# Side-chain swaps in a minibinder against a bacterial protein

The target is a bacterial protein, possibly a single domain, annotated only as "Signal peptide prediction". Its site spans helices near the N-terminus and an adjoining strand and loop.

Target sequence: MTHWRAIVRLLWASPCSAVGIVLAGVPLLAGGRARWSSGALEVTYRESEADCGRLARKLAFRGIVFGHVILAVTRSELLSIGPHERVHVRQYERWGPLFFFAYGASSIWQLLRGRSAYWDNHFEIEARARSAEACR

Starting binder: SEEEAFKAIVKHFMKLVKLADKTGSPLLELIVMVILVYFGMVLLAMLEEGESEKDLDRIAKMIEEVARETKSPLIRKMAEKVLEIYEEQKAQ

Predicted structure:
Amino acid sequence: MTHWRAIVRLLWASPCSAVGIVLAGVPLLAGGRARWSSGALEVTYRESEADCGRLARKLAFRGIVFGHVILAVTRSELLSIGPHERVHVRQYERWGPLFFFAYGASSIWQLLRGRSAYWDNHFEIEARARSAEACR
Amino acid sequence: SEEEAFKAIVKHFMKLVKLADKTGSPLLELIVMVILVYFGMVLLAMLEEGESEKDLDRIAKMIEEVARETKSPLIRKMAEKVLEIYEEQKAQ
């Protein structure tokens, strides 16, 4: 029996995932690693931790998600931020291509209230709350 | 049917790969590579969901054919990378 669930989730978020895939092209072609885990493609620039260039180290503080693509510098960092980033993957699955607009609107709304665009963003609040529940 | 739809998608993708090879267009190469990674993500998601090995092999063999047949070094490297990722996870 053919199961559509994974395909439908991928298709709905696909415009957002395409951005992630383009960005992942550099690490994937430059010897980086990737793994599919818990519904997302995790892409890293390096297998081991500290031996990175200056640009890769700047990216290491962030980790970033586009659709089903999670980008991080090392596997160790990915493990530490993974639960948080997977909440974002589920948000992309829920909102699809509208997520970029919804995230931006939340950030703008919070700025208008005198709050942080990132820290107080509704989607970031949800990600912190849900990742804290999953983490042990 | 789903099977016929899948076969048609693969057939048109292979035509796109050949077009990218003929034209040498960097834009077509990029589009092909994005689609390759997307097929890889579908393959890996199906593997995680426990889909039949026959269905998985069909997709994997198409990617293998792209790696073998393409004249583009970039398309080949990406196809090989996608297959490497798949084989690593299948072995777990």
């Amino acid at each position: 029996m053919t199961h559509w669930r994974a395909i439908v989730r991928l298709l709905w978020a696909s415009p957002c995932s395409a951005v992630g895939i383009v960005l992942a092209g550099v690490p994937l072609l430059a010897g980086g690693r990737a793994r599919w885990s818990s519904g997302a493609l995790e892409v890293t620039y390096r297998e081991s931790e500290a031996d990175c260039g200056r640009l890769a180290r700047k990216l290491a503080f962030r980790g970033i998600v586009f659709g089903h693509v999670i980008l991080a510098v090392t596997r160790s960092e990915l493990l530490s931020i993974g639960p948080h980033e997977r909440v974002h993957v589920r948000q992309y699955e829920r909102w699809g291509p509208l997520f970029f607009f919804a995230y931006g609107a939340s950030s703008i709304w919070q700025l208008l209230r005198g709050r942080s665009a990132y820290w107080d963003n509704h989607f970031e609040i949800e990600a912190r709350a849900r990742s804290a529940e999953a983490c042990r | 049917s789903e099977e016929e739809a899948f076969k048609a998608i693969v057939k048109h993708f292979m035509k796109l790969v050949k077009l990218a090879d003929k034209t040498g267009s960097p834009l077509l190469e990029l589009i092909v590579m994005v689609i390759l990674v997307y097929f890889g993500m579908v393959l890996l998601a199906m593997l995680e969901e426990g889909e039949s090995e026959k269905d998985l092999d069909r997709i994997a063999k198409m990617i293998e054919e792209v790696a073998r047949e393409t004249k583009s070094p970039l398309i080949r490297k990406m196809a090989e990378k996608v297959l490497e990722i798949y084989e690593e996870q299948k072995a777990q």

Nothing here is assayed: all structures and effects on binding are model predictions.

The binder's second helix starts out against target L10, I21 and W36, while its fourth helix runs from target L28 to the strand at A34–W36. Every swap is in the binder, and each mutant is compared with the parent sequence, the best design so far.

## 1. K77L

The K77L substitution reduces predicted affinity for the target. Binder K77 rests against target L29. Leucine looks a natural partner for it, but the mutant cannot be placed reliably, and the old contact does not explain why. The parent stays.

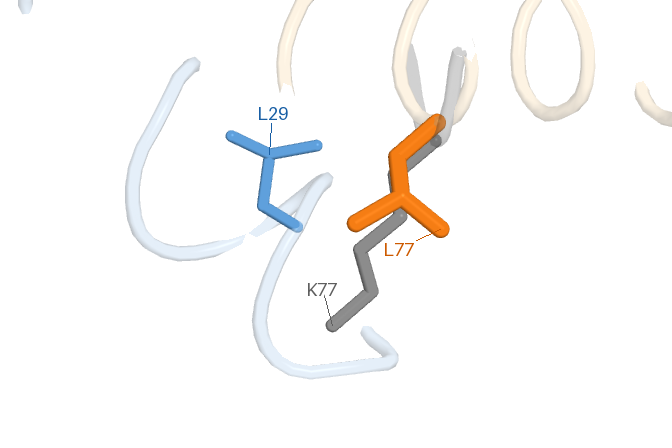
K77L beside target L29, with the old side chain gray, the new one orange and target residues blue. Only one of the repeated predictions is pictured each time, with dashes for its possible hydrogen bonds; a bond that most other predictions lack is treated as absent in the text.

## 2. E51M+L74S

E51M+L74S yields a binder predicted to be about equivalent to the parent. Binder M51 gives up glutamate's hydrogen bond to the target H3 backbone but touches both H3 and W4. S74 loses only a marginal contact with target L29. Gains and losses may cancel, and neither swap is kept.

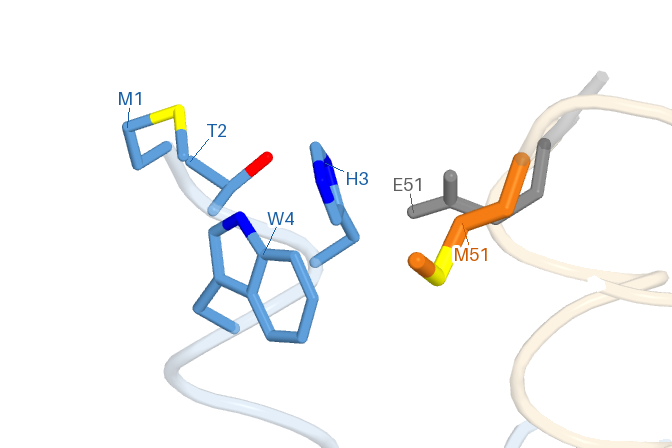
E51M near target H3 and W4.

## 3. V37W+L44V

If you make V37W+L44V, predicted binding drops sharply. In the parent, binder V37 meets target I21 and L44 meets target W36. The mutant has no dependable bound structure. Tryptophan may crowd the first site, or valine may suit the second poorly. Both are discarded.

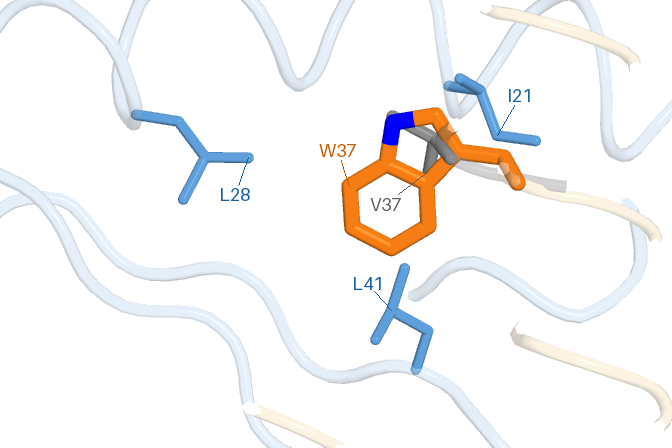
V37W among target I21, L28 and L41.

## 4. M78Q+K81L

Under M78Q+K81L, the interface is expected to weaken. Binder M78 covers target L28 and L29, while K81 touches L28 and hydrogen-bonds to the target G32 backbone. Glutamine is more polar than methionine, and leucine cannot make that bond. Either could matter, but the mutant's placement is uncertain. The parent stays.

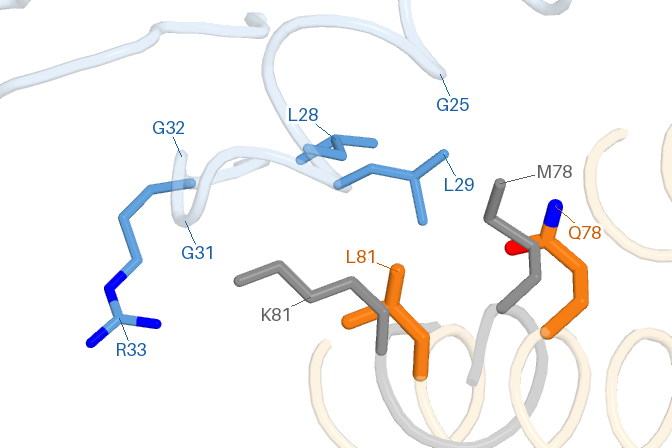
M78Q+K81L near target L28, L29 and G32.

## 5. L44N+E49L

The L44N+E49L substitution enhances predicted affinity. Binder N44 still lies against target W36. L49 settles against target H3, whereas glutamate only grazed target A6 and R9. Elsewhere, binder I85 gains target R35, and Q89 loses its bond to the W36 backbone. The new nonpolar contact may help, though neither swap is isolated. Both enter the parent sequence.

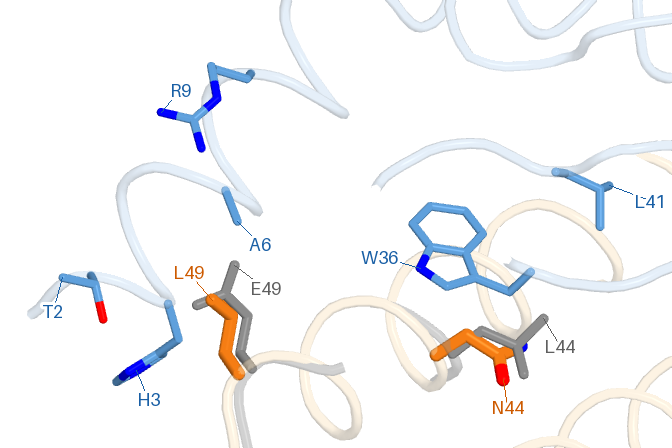
L44N+E49L with target H3, A6, R9 and W36.

## 6. V34Y+K77V

V34Y+K77V yields a much looser binder in the prediction, with no reliable docking. Binder V34 fits against target A18 and I21, where tyrosine may be too large. Valine at 77 also cannot make the lysine side chain's kind of polar contact, and K77 here bonds to the target L29 backbone. Neither is kept.

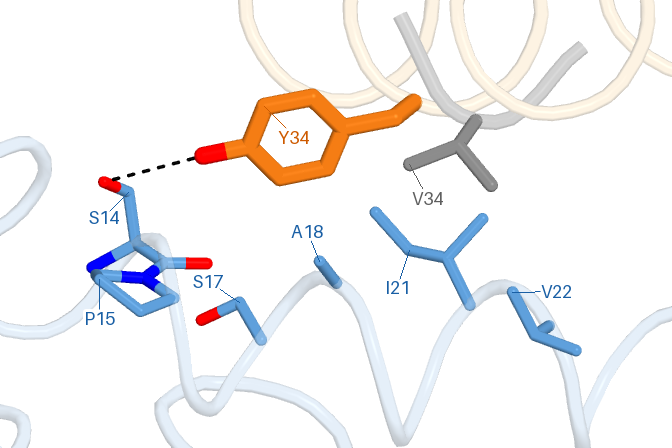
V34Y near target A18 and I21.

## 7. L74V+Q89D

If you make L74V+Q89D, computed binding falls steeply. Binder L74 is only peripheral to target L29, while Q89 lies against target W36. A negative charge near that ring may be costly, but the complex is too uncertain to tell. The parent stays.

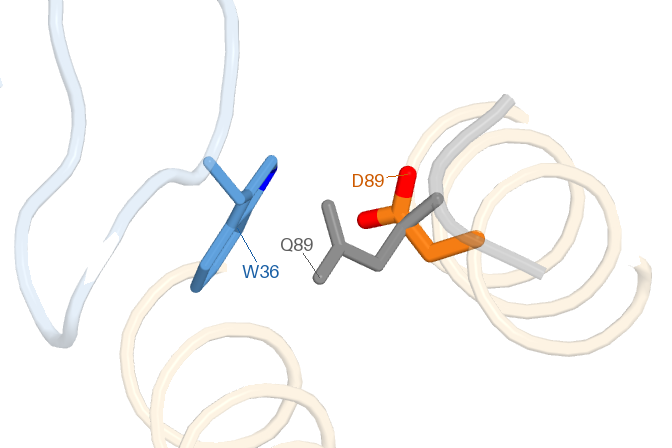
Q89D beside target W36.

## 8. N44D+L74F

Under N44D+L74F, the modelled interface becomes far weaker and loses any well-defined arrangement. Aspartate keeps the shape of binder N44 but brings a charge to target W36, which could be hard to bury. Phenylalanine adds bulk at the edge near target L29 and may share the blame. Both are dropped.

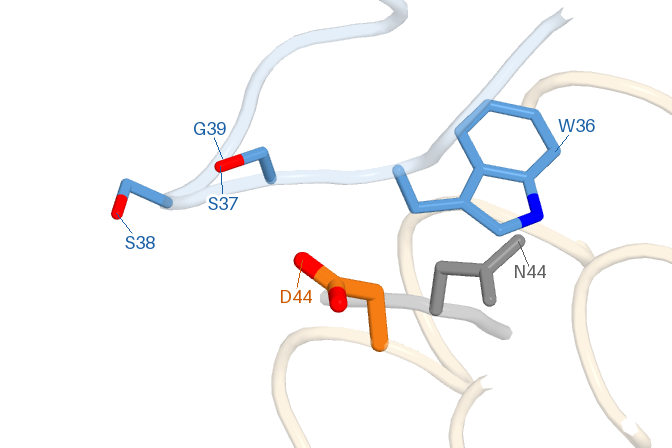
N44D near target W36 through G39.

## 9. V37M+E48T

The V37M+E48T substitution reduces predicted affinity. Binder M37 keeps target I21 and reaches target L41, but M78 loses target L29. T48 only brushes target W36, giving up glutamate's hydrogen bonds to W36 and the backbone of target S38 and G39. Those bonds are a plausible cause of the decline. The parent stays.

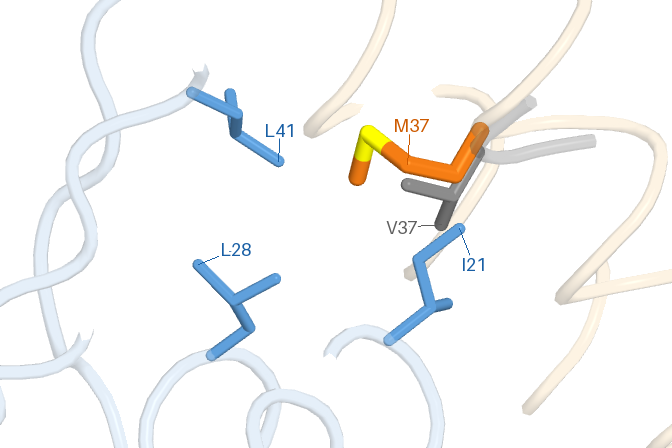
V37M among target I21, L28 and L41.

## 10. E48A

E48A alone yields a looser predicted binder. Alanine makes no lasting contact, so the bonds to target W36, S38 and G39 disappear. This single swap supports the idea that binder position 48 needs glutamate's reach and hydrogen-bond acceptors. E48 is retained.

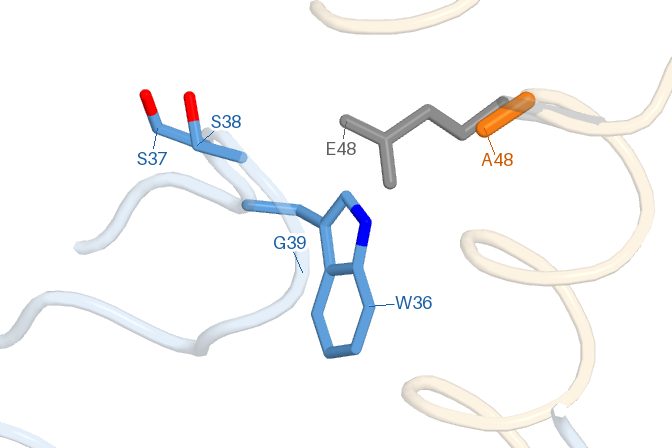
E48A facing target W36, S38 and G39.

## 11. L49M+I85Q

If you make L49M+I85Q, predicted binding goes down. Binder M49 keeps target H3 and adds A6, and Q89 regains its bond to the target W36 backbone. Q85, however, keeps target A34 while losing R35. Poorer nonpolar cover of the strand may outweigh the gains. Neither swap is kept.

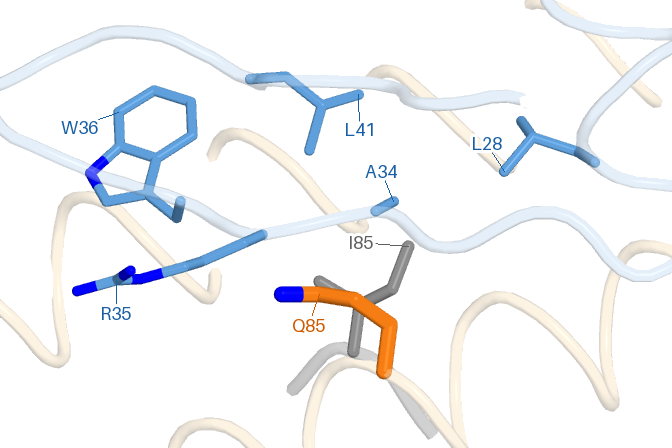
I85Q along target A34, R35 and W36.

## 12. Q89T

Under Q89T, the interface is predicted to be neither stronger nor weaker. The shorter threonine hardly reaches target W36, suggesting that binder Q89's contact with it contributes little. The parent stays.

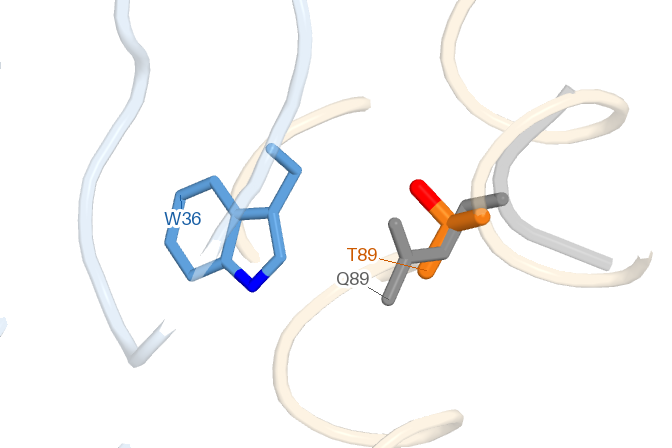
Q89T beside target W36.

## 13. E2F+N44Q

The E2F+N44Q substitution greatly reduces predicted affinity, leaving no trustworthy complex. Binder E2 touches target W4, and N44 touches target W36. Glutamine keeps the amide but is longer, which may spoil the fit; phenylalanine near the binder's N-terminus could also be responsible. Both are discarded.

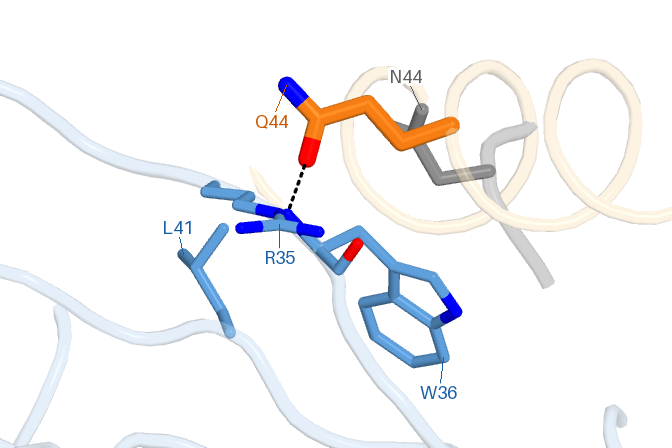
N44Q near target R35, W36 and L41.

## 14. E51V+K81Y

E51V+K81Y yields a tighter predicted binder. Binder V51 stays against target H3 without glutamate's hydrogen bond. Y81 leaves target L28 and G32 to lie against target A34 and bond to its backbone.

Binder L30 gains target V22 and M46 gains target H3, while K77 releases target L29 and M78 releases target L28. The grip seems to shift away from those leucines to better effect. Both swaps join the parent sequence.

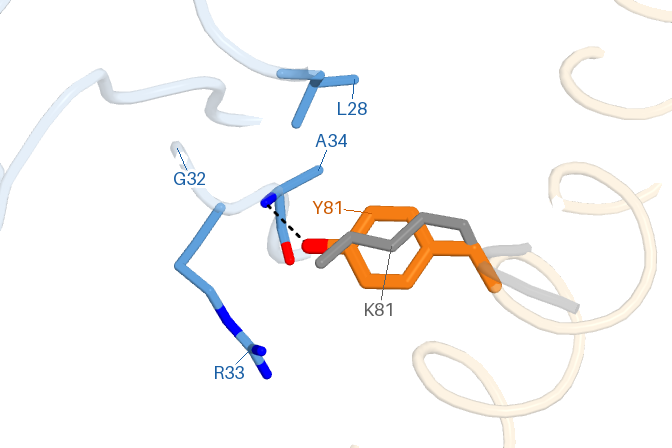
K81Y with target L28, G32 and A34.

## 15. L30F+V37M

If you make L30F+V37M, modelled binding goes down a long way. Binder F30 still meets target V22, M37 adds target L41, and M41 gains target I21, L41 and V69. Yet binder Y38 loses target S17 and its bonds to the S14 and A18 backbone. The larger side chains may lever the helix out of position despite the added contacts. The parent stays.

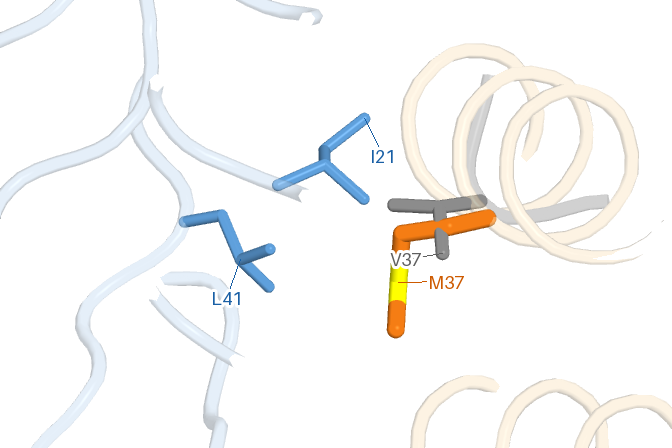
V37M against target I21 and L41.

## 16. Y81Q

Under Y81Q, the predicted interface weakens. Glutamine loses both the contact and the backbone bond with target A34, and only skims target L28. Binder I85 picks up target W36, apparently without compensating. This isolates a contribution from Y81, probably through its ring and hydroxyl, and tyrosine is retained.

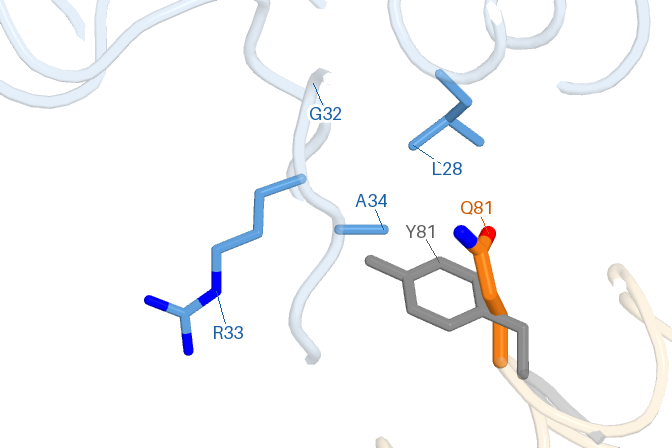
Y81Q near target L28 and A34.

## 17. N44V

The N44V substitution sharply reduces predicted affinity, and the binder no longer docks convincingly. Both leucine and asparagine here can sit against target W36, so polarity alone is no explanation. Valine's shorter, beta-branched shape may fit the ring or the binder's helix poorly. N44 stays.

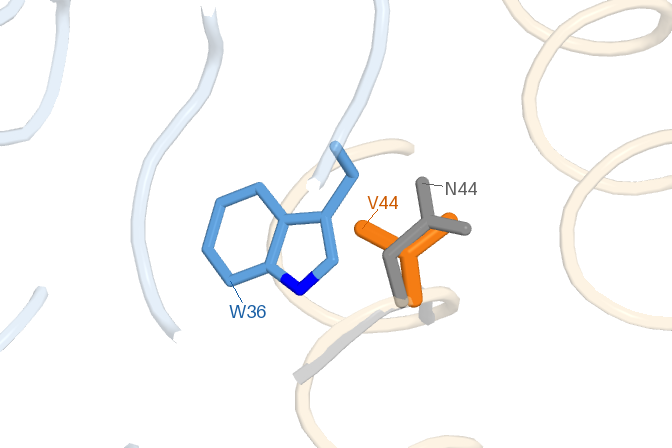
N44V beside target W36.

## 18. Y38H

Y38H yields a binder predicted to hold the target more tightly. Histidine keeps the bond to the target S14 backbone and the contacts with S14, S17 and A18, but gives up the A18 bond and target I21. Binder M41 now meets target I21 and L41, and I85 meets target R35. The smaller ring may let the surfaces settle closer. The swap is kept.

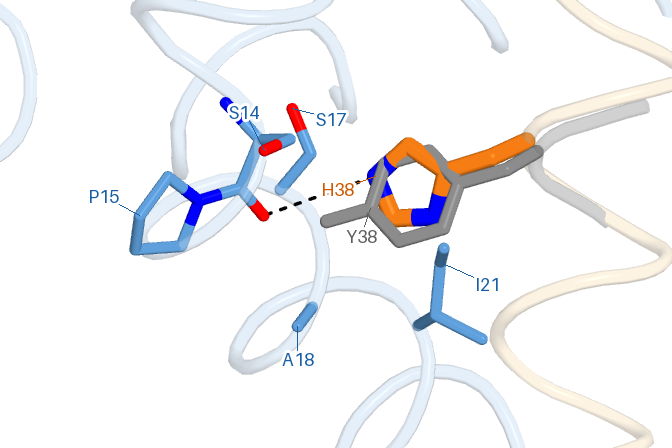
Y38H near target S14, S17, A18 and I21.

## The resulting binder

The best design carries Y38H+L44N+E49L+E51V+K81Y. It is predicted to bind far better than the start, with a confidently modelled interface.

Final sequence: SEEEAFKAIVKHFMKLVKLADKTGSPLLELIVMVILVHFGMVLNAMLELGVSEKDLDRIAKMIEEVARETKSPLIRKMAEYVLEIYEEQKAQ

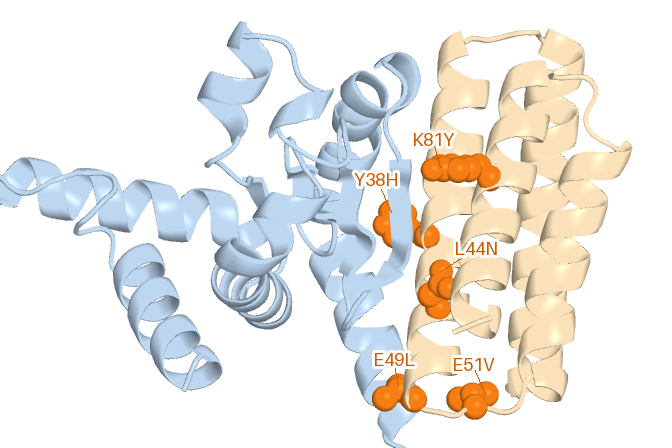
The final complex, with the target pale blue, the binder pale orange and side chains that differ from the start as orange spheres.

## What this target wants

The predictions favor a second helix with compact nonpolar side chains, binder V34 and V37, against target I21, and L30 against target V22. Every mutant enlarging these fares worse, though always with another swap present. Binder M41 spans target L10, I21, W36, L41 and H68, while at binder 38 histidine is preferred to tyrosine against target S14–A18.

Around target W36, the models favor a long hydrogen-bond acceptor, binder E48, that also reaches the S38–G39 backbone. Binder N44 lies against the ring. Avoid shortening 48 or putting valine at 44; aspartate and glutamine at 44 are suspect from paired swaps.

Target H3 accepts nonpolar neighbors in binder M46, L49 and V51. Along the target strand, the predictions favor an aromatic hydrogen-bonding side chain, binder Y81, at A34, with nonpolar I85 over A34 and R35. Binder E88 adds a salt bridge to target R33, untested by any swap. Binder position 89 tolerates threonine, but a negative charge there is best treated with caution.